# A minibinder against ribonuclease VapC

The target, ribonuclease VapC from Micrococcales: MIVVDAGVIIGPLDDGDAHHDAAVKLFEQERPPYLIHALTLAEVLVGPARRGREGEVWRDLQDIGVEVAELSDDESLALARVRASQGLKLPDTCVVATAEHYEVYLATFDNRLAGVAERLALLLPSHQ

The starting design, a 64-residue minibinder: SEEEIEKEAKEILKEAYKALEEGDILRATLYLIKLLALKEKYPNSKTAKETFEEYKKKYKEKFQ

The two are predicted to dock like this:
């Protein structure tokens, strides 16, 4: 079980994506479920939504083991603390806060987010 | 072309069913993702959609 950002979900689904091969390799090594924050899901679904396919695509993602992670009632406080201490933009803050809440590793191809995750001992070890 | 899509789908499906028979959830999930990627690449292909749905059903029966 790992937390993923939008790039990790999009990568294997688009053979033109710069991280396609790395994303495929990641999914070869990591068991479902793949946890995402609701904001991460919204990012993934923007393209499908422009084509009217967001519902279909979300159902297909659920069927491959993608799950929206629920945070505690204190989610806003957790997000504020992570953003204040790490200086991340809100989407990346959501990814970090989700990984901290569930005490699991996160996966990303974004170097800035990976750097923060590594310092927090949250970065998935097998993808360096 | 639909013929090329069918060929690609059959190649993926061969390995996908082998993963199911072996109970290898990691490889089985990888092939489920590859069939989903094929469906997303060719959203108007009946073959891509039906192949994904067929395998997904058997995947869920095996691991759920």
């Amino acid at each position: 079980m790992i937390v993923v950002d939008a790039g990790v979900i999009i990568g294997p689904l688009d053979d033109g994506d710069a991280h396609h091969d790395a994303a495929v390799k990641l999914f070869e090594q990591e068991r479902p479920p793949y946890l995402i924050h609701a904001l991460t899901l919204a990012e993934v679904l923007v393209g499908p939504a422009r084509r009217g396919r967001e519902g279909e695509v979300w159902r297909d993602l659920q069927d491959i083991g993608v799950e929206v992670a629920e945070l505690s009632d204190d989610e806003s406080l957790a997000l504020a603390r992570v953003r204040a201490s790490q200086g991340l933009k809100l989407p990346d803050t959501c990814v970090v806060a989700t990984a901290e809440h569930y005490e699991v590793y996160l996966a990303t191809f974004d170097n800035r987010l990976a750097g923060v995750a590594e310092r927090l001992a949250l970065l998935l070890p097998s993808h360096q | 072309s639909e013929e090329e899509i069918e060929k690609e789908a059959k190649e993926i499906l061969k390995e996908a069913y082998k993963a199911l028979e072996e109970g290898d959830i990691l490889r089985a999930t990888l092939y489920l993702i590859k069939l989903l990627a094929l469906k997303e690449k060719y959203p108007n292909s009946k073959t891509a959609k039906e192949t994904f749905e067929e395998y997904k059903k058997k995947y869920k029966e095996k691991f759920q």

The site on VapC combines a hydrophobic patch (Pro12, Leu13, Phe27, Ile64) with an acidic flank (Glu56, Asp60, Asp63) and a loop carrying Arg31 and Pro32. The binder lays helix 2 across the patch, while helix 3 faces the acidic flank. All structures and binding effects here come from computation rather than measurement. Each candidate is made from, and compared with, the working design, meaning the best so far.

## Candidate 1

With p.Ile25Arg/p.Lys41Gly in place, the binder is predicted to bind far worse. Its Ile25 only grazes target Arg31, while its Lys41 forms a salt bridge with target Asp15. The candidate has no reliable pose, so I can only infer the costs: arginine faces a like charge, and glycine removes the bridge.

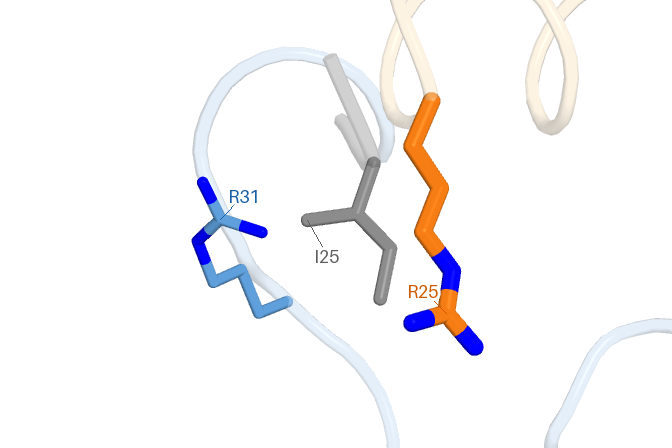
Substitution p.Ile25Arg beside target Arg31, with the old side chain gray, the new one orange and the target blue. The close-ups each come from a single predicted structure, whose polar contacts are dashed; the text counts only contacts that most of the models share.

## Candidate 2

Binding with p.Ala37Leu/p.Lys60Asp is predicted to worsen. Binder Ala37 sits against target Leu13, where leucine may not fit. Binder Lys60 pairs with target Asp63, which aspartate should repel. Either could be responsible, and the new binding geometry is uncertain.

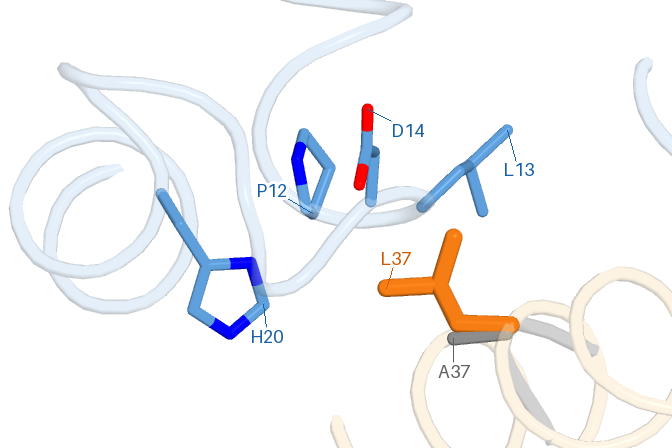
Substitution p.Ala37Leu, laid onto the earlier pose near target Pro12 and Leu13.

## Candidate 3

The computed effect of p.Glu40Gly/p.Lys56Ile on affinity is detrimental. Binder Glu40 bridges to target Arg53 but lies near the like-charged Asp60, and binder Lys56 bridges to target Asp63. No dependable placement emerges. Neither replacement can form a salt bridge, and glycine may also loosen helix 2.

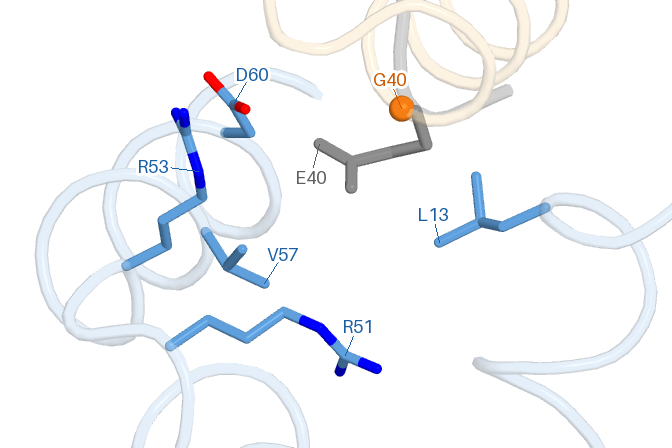
Substitution p.Glu40Gly near target Leu13, Arg53 and Asp60.

## Candidate 4

For binding to the target, p.Leu26Phe/p.Leu32Glu is predicted to be strongly detrimental. Binder Leu26 rests on target Glu30 and Arg31, and binder Leu32 on target Ile64. The candidate cannot be placed with confidence. I suspect the carboxylate against a hydrophobic side chain, though phenylalanine could also crowd the target loop.

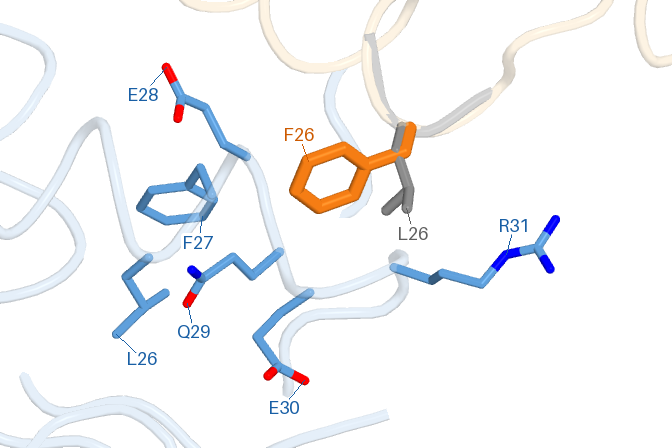
Substitution p.Leu26Phe, overlaid on the earlier pose beside target Glu30 and Arg31.

## Candidate 5

The model with p.Lys39His/p.Pro43Asp probably binds more loosely than the working design. Binder Lys39, though near target Arg53, bridges to target Glu56 and Asp60; binder Pro43 lies in a loop without lasting contact. The pose becomes uncertain, perhaps because the shorter, mostly neutral histidine cannot maintain those bridges.

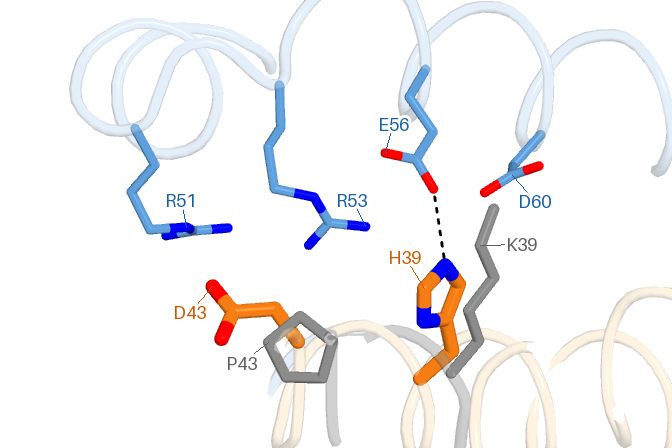
Substitutions p.Lys39His/p.Pro43Asp, with target Arg53, Glu56 and Asp60.

## Candidate 6

With p.Ile33Glu/p.Leu36Asn in place, the binder is expected to bind far worse. Its Ile33 covers target Pro12, Phe27 and Ile64, and its Leu36 covers target Leu13, Asp60 and Ile64. No convincing complex results, presumably because polar groups must shed water here and find little compensation.

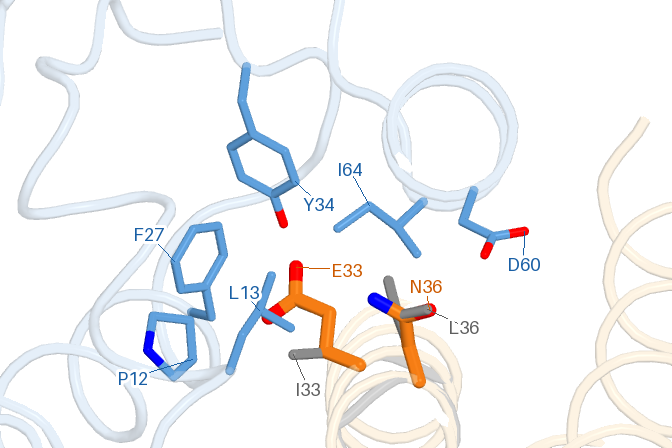
Substitutions p.Ile33Glu/p.Leu36Asn on the earlier pose, facing target Pro12, Leu13, Phe27 and Ile64.

## Candidate 7

Modelled binding with p.Leu30Val/p.Leu36Lys worsens. Binder Leu30 leans on target Glu28, and valine has less reach. Lysine at binder position 36 would bring charge toward target Leu13 and Ile64, a cost that nearby Asp60 may not repay. Without a trustworthy pose, both explanations remain inferences.

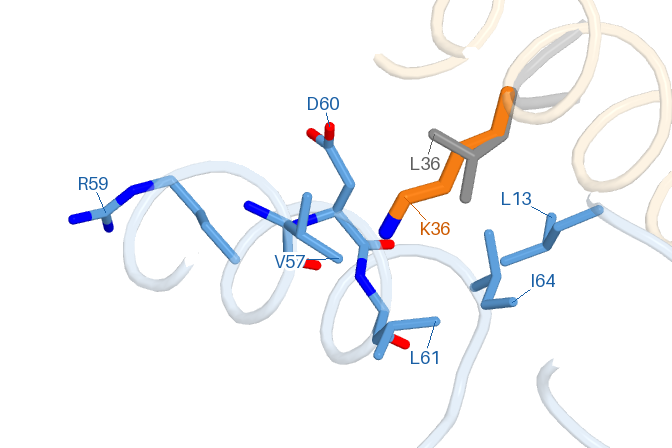
Substitution p.Leu36Lys, laid onto the earlier pose near target Leu13, Asp60 and Ile64.

## Candidate 8

The expected effect of p.Lys39Arg/p.Glu40Lys on affinity is detrimental. Extra positive charge might seem to suit the acidic flank, but lysine at binder position 40 would turn attraction to target Arg53 into repulsion. Binder Arg39 may also fit target Glu56 and Asp60 differently. The candidate's position is too uncertain to tell.

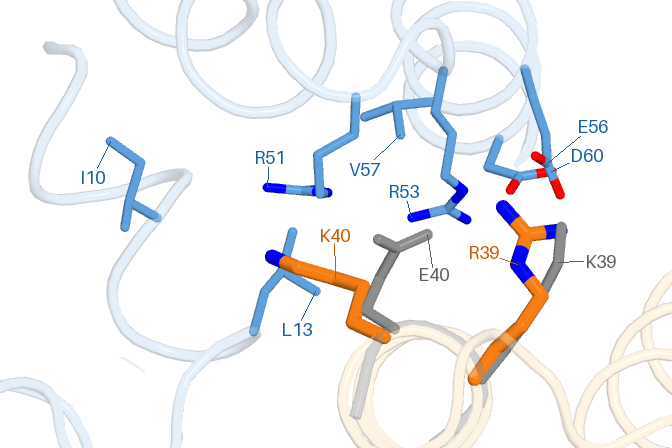
Substitutions p.Lys39Arg/p.Glu40Lys on the earlier pose, with target Arg53, Glu56 and Asp60.

## Candidate 9

For binding to the target, p.Leu26Gln/p.Phe52Trp is predicted to be strongly beneficial. Binder Phe52 touches only target Asp60, whereas the larger tryptophan also reaches Asp63 and Ile64. Binder Gln26 keeps the contact with target Arg31 but gives up Glu30.

Elsewhere, binder Thr29 gains target Tyr34 and binder Leu30 gains target Val24. Binder Glu53 is no longer near target Asp60, although binder Glu40 now approaches the like-charged target Glu56. Broader packing by the indole is an attractive explanation, but glutamine may also suit the polar loop. Both substitutions enter the working design.

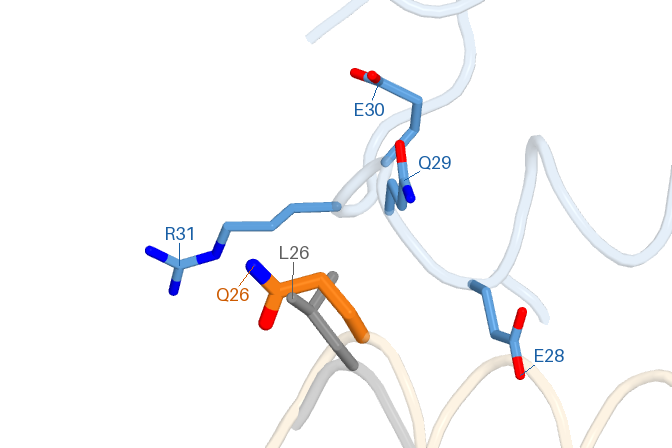
Substitution p.Leu26Gln beside target Gln29, Glu30 and Arg31.

## Candidate 10

With p.Leu30Val/p.Trp52Tyr in place, the binder is predicted to bind worse. Its Val30 keeps target Glu28 and trades Val24 for Phe27. Its Tyr52 hydrogen-bonds to target Asp60 but loses Asp63 and Ile64. The new bond apparently does not make up for the altered packing.

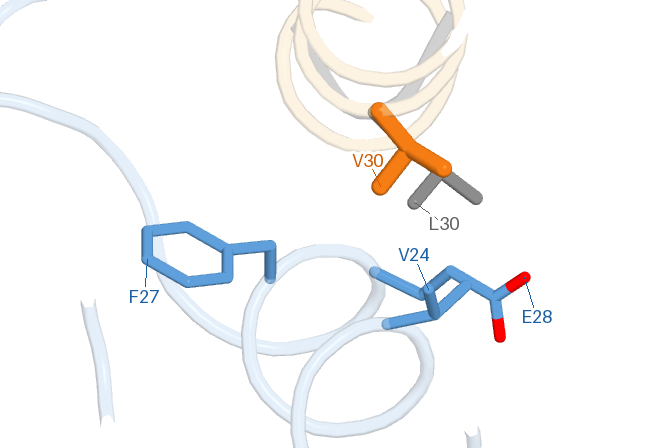
Substitution p.Leu30Val with target Val24, Phe27 and Glu28.

## Candidate 11

Computed binding with p.Gln26Asp/p.Leu32Pro worsens sharply. Binder Gln26 and Leu32 lie against target Arg31 and Ile64 respectively, and their replacements leave no well-defined complex. Proline lacks a backbone amide hydrogen and probably disrupts helix 2, while aspartate adds charge near the target's Glu28 and Glu30.

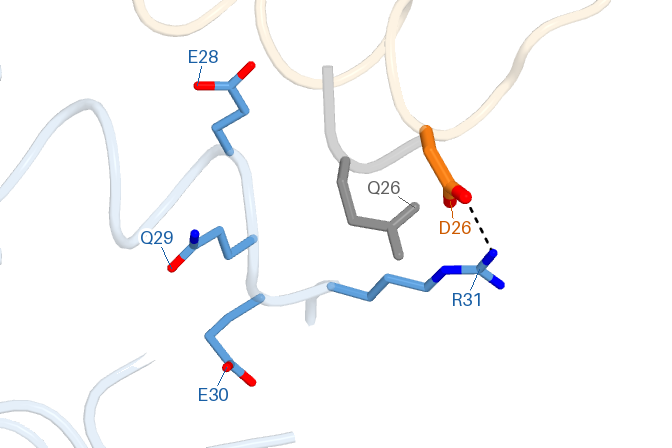
Substitution p.Gln26Asp near target Glu28, Glu30 and Arg31.

## Candidate 12

The predicted effect of p.Gln26Trp/p.Trp52Tyr on affinity is strongly detrimental. Tryptophan may be too bulky where binder Gln26 meets target Arg31, and tyrosine presumably again forfeits target Asp63 and Ile64. There is no reliable pose against which to check either idea.

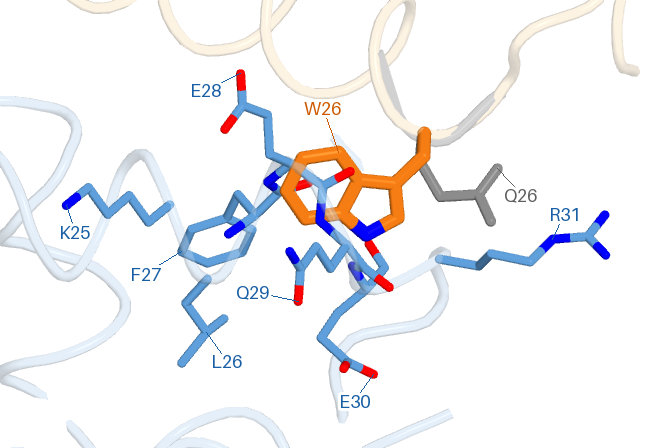
Substitution p.Gln26Trp, overlaid on the earlier pose beside target Gln29, Glu30 and Arg31.

## Candidate 13

The model with p.Leu30Lys/p.Lys41Phe probably binds more loosely than the working design. Binder Lys30 touches target Glu28 without forming a salt bridge and loses Val24. Binder Phe41 merely rests against target Asp15, where lysine paired with its charge. The changes spread: binder Gln26 leaves target Arg31, and binder Thr29 leaves target Pro32 and Tyr34. Binder Trp52 gains a hydrogen bond to target Asp60, but binder Glu53 again approaches that acid.

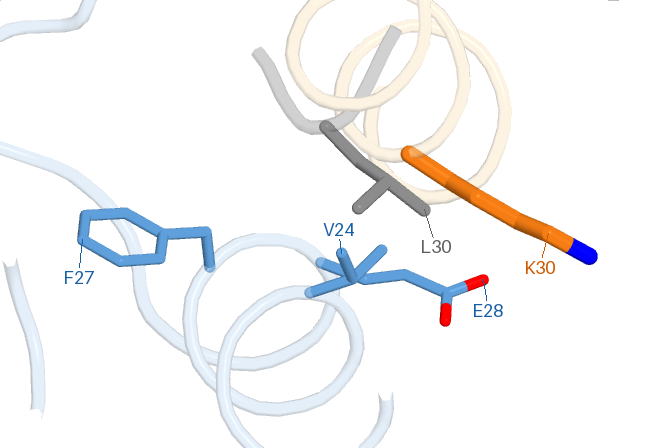
Substitution p.Leu30Lys with target Val24, Phe27 and Glu28.

## Candidate 14

For binding to the target, p.Glu40Tyr/p.Lys57Glu is predicted to be beneficial. Binder Glu40 bridges to target Arg53 at the price of sitting near Glu56 and Asp60. Tyrosine gives up both bridge and repulsion, lies against target Leu13 and Asp60, and hydrogen-bonds to the latter. Binder Lys41 also settles against target Asp15, and binder Lys39 is clear of target Arg53.

Binder position 57 makes no lasting contact either way, so tyrosine is the likelier contributor, though it is not tested alone. The working design takes both substitutions.

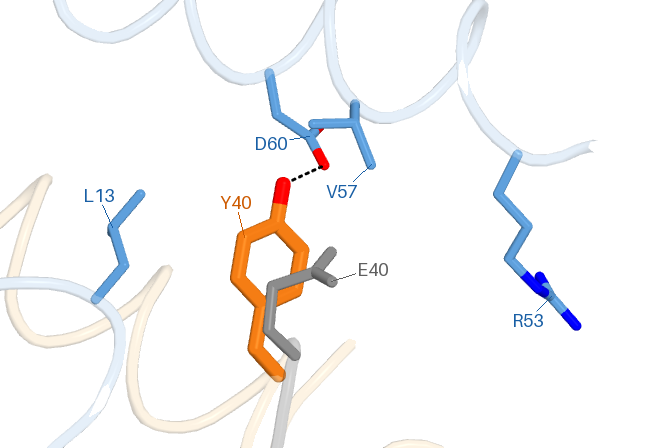
Substitution p.Glu40Tyr among target Leu13, Arg53, Val57 and Asp60.

## Candidate 15

The model with p.Gln26Ser/p.Ile33Gln probably binds far more loosely than the working design. Binder Gln26 by now hydrogen-bonds to the backbone of target Gln29 and rests on Arg31; serine only brushes target Glu28 and Arg31. Binder Gln33 keeps target Phe27 and Ile64 but loses Pro12, and its amide probably suits this patch poorly. Binder Ile25 also loses target Pro32, while binder Tyr40 picks up target Val57.

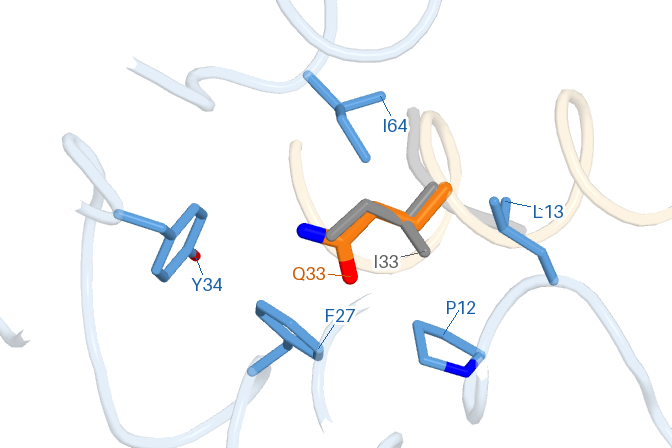
Substitution p.Ile33Gln facing target Pro12, Phe27 and Ile64.

## Candidate 16

With p.Leu13Ile/p.Glu15Lys in place, the binder is expected to bind about the same. Both positions lie in its helix 1 and make no persistent target contact before or after. Neither substitution is kept.

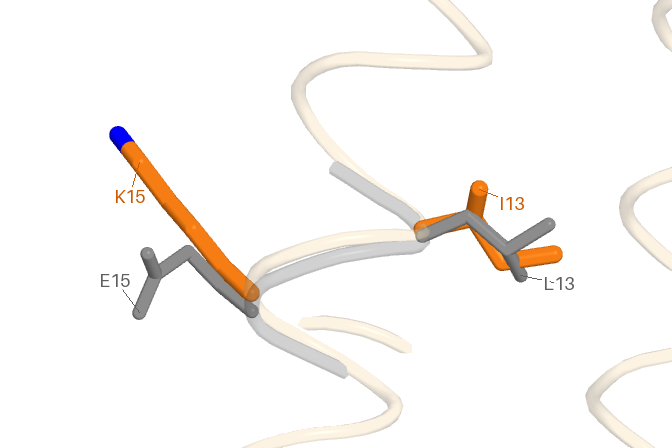
Substitutions p.Leu13Ile/p.Glu15Lys, with no target residue close enough to draw.

## The final design

The best design is candidate 14, which carries p.Leu26Gln/p.Glu40Tyr/p.Phe52Trp/p.Lys57Glu. Its interface is confidently modelled, and it is predicted to bind far better than the start.

Its sequence: SEEEIEKEAKEILKEAYKALEEGDIQRATLYLIKLLALKYKYPNSKTAKETWEEYKEKYKEKFQ

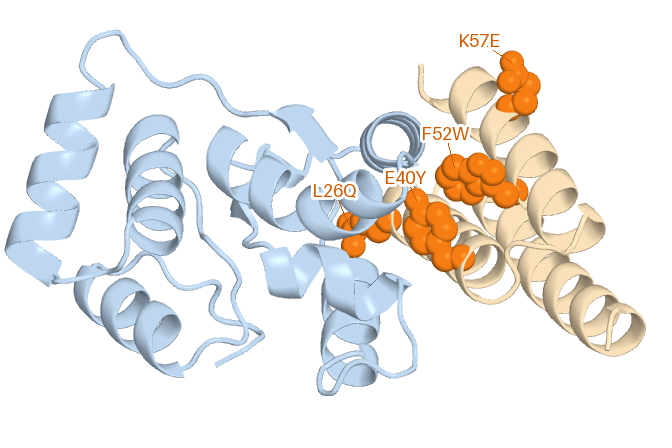
The final complex, with the target pale blue, the binder pale orange and side chains that differ from the start as orange spheres.

## What this target wants

The predictions favor a hydrophobic face on binder helix 2: Leu32, Ile33, Leu36 and a small Ala37 over the target's Pro12, Leu13, Phe27 and Ile64, with binder Thr29 and Leu30 alongside. Beside target Asp60 they favor the binder aromatics Trp52 and Tyr40, which link the acidic flank to the hydrophobic patch. At binder position 26 they favor glutamine, which can reach the target backbone.

Around the rim, the favored designs keep binder lysines opposite target acids: Lys39 with Glu56 and Asp60, Lys41 with Asp15, and Lys56 and Lys60 with Asp63.

Because substitutions come in pairs, these individual preferences are inferred. With that caveat, the predictions argue against polar groups on the hydrophobic face, proline or glycine in helix 2, aromatic bulk at binder position 26, a smaller ring at 52, and replacing the rim lysines.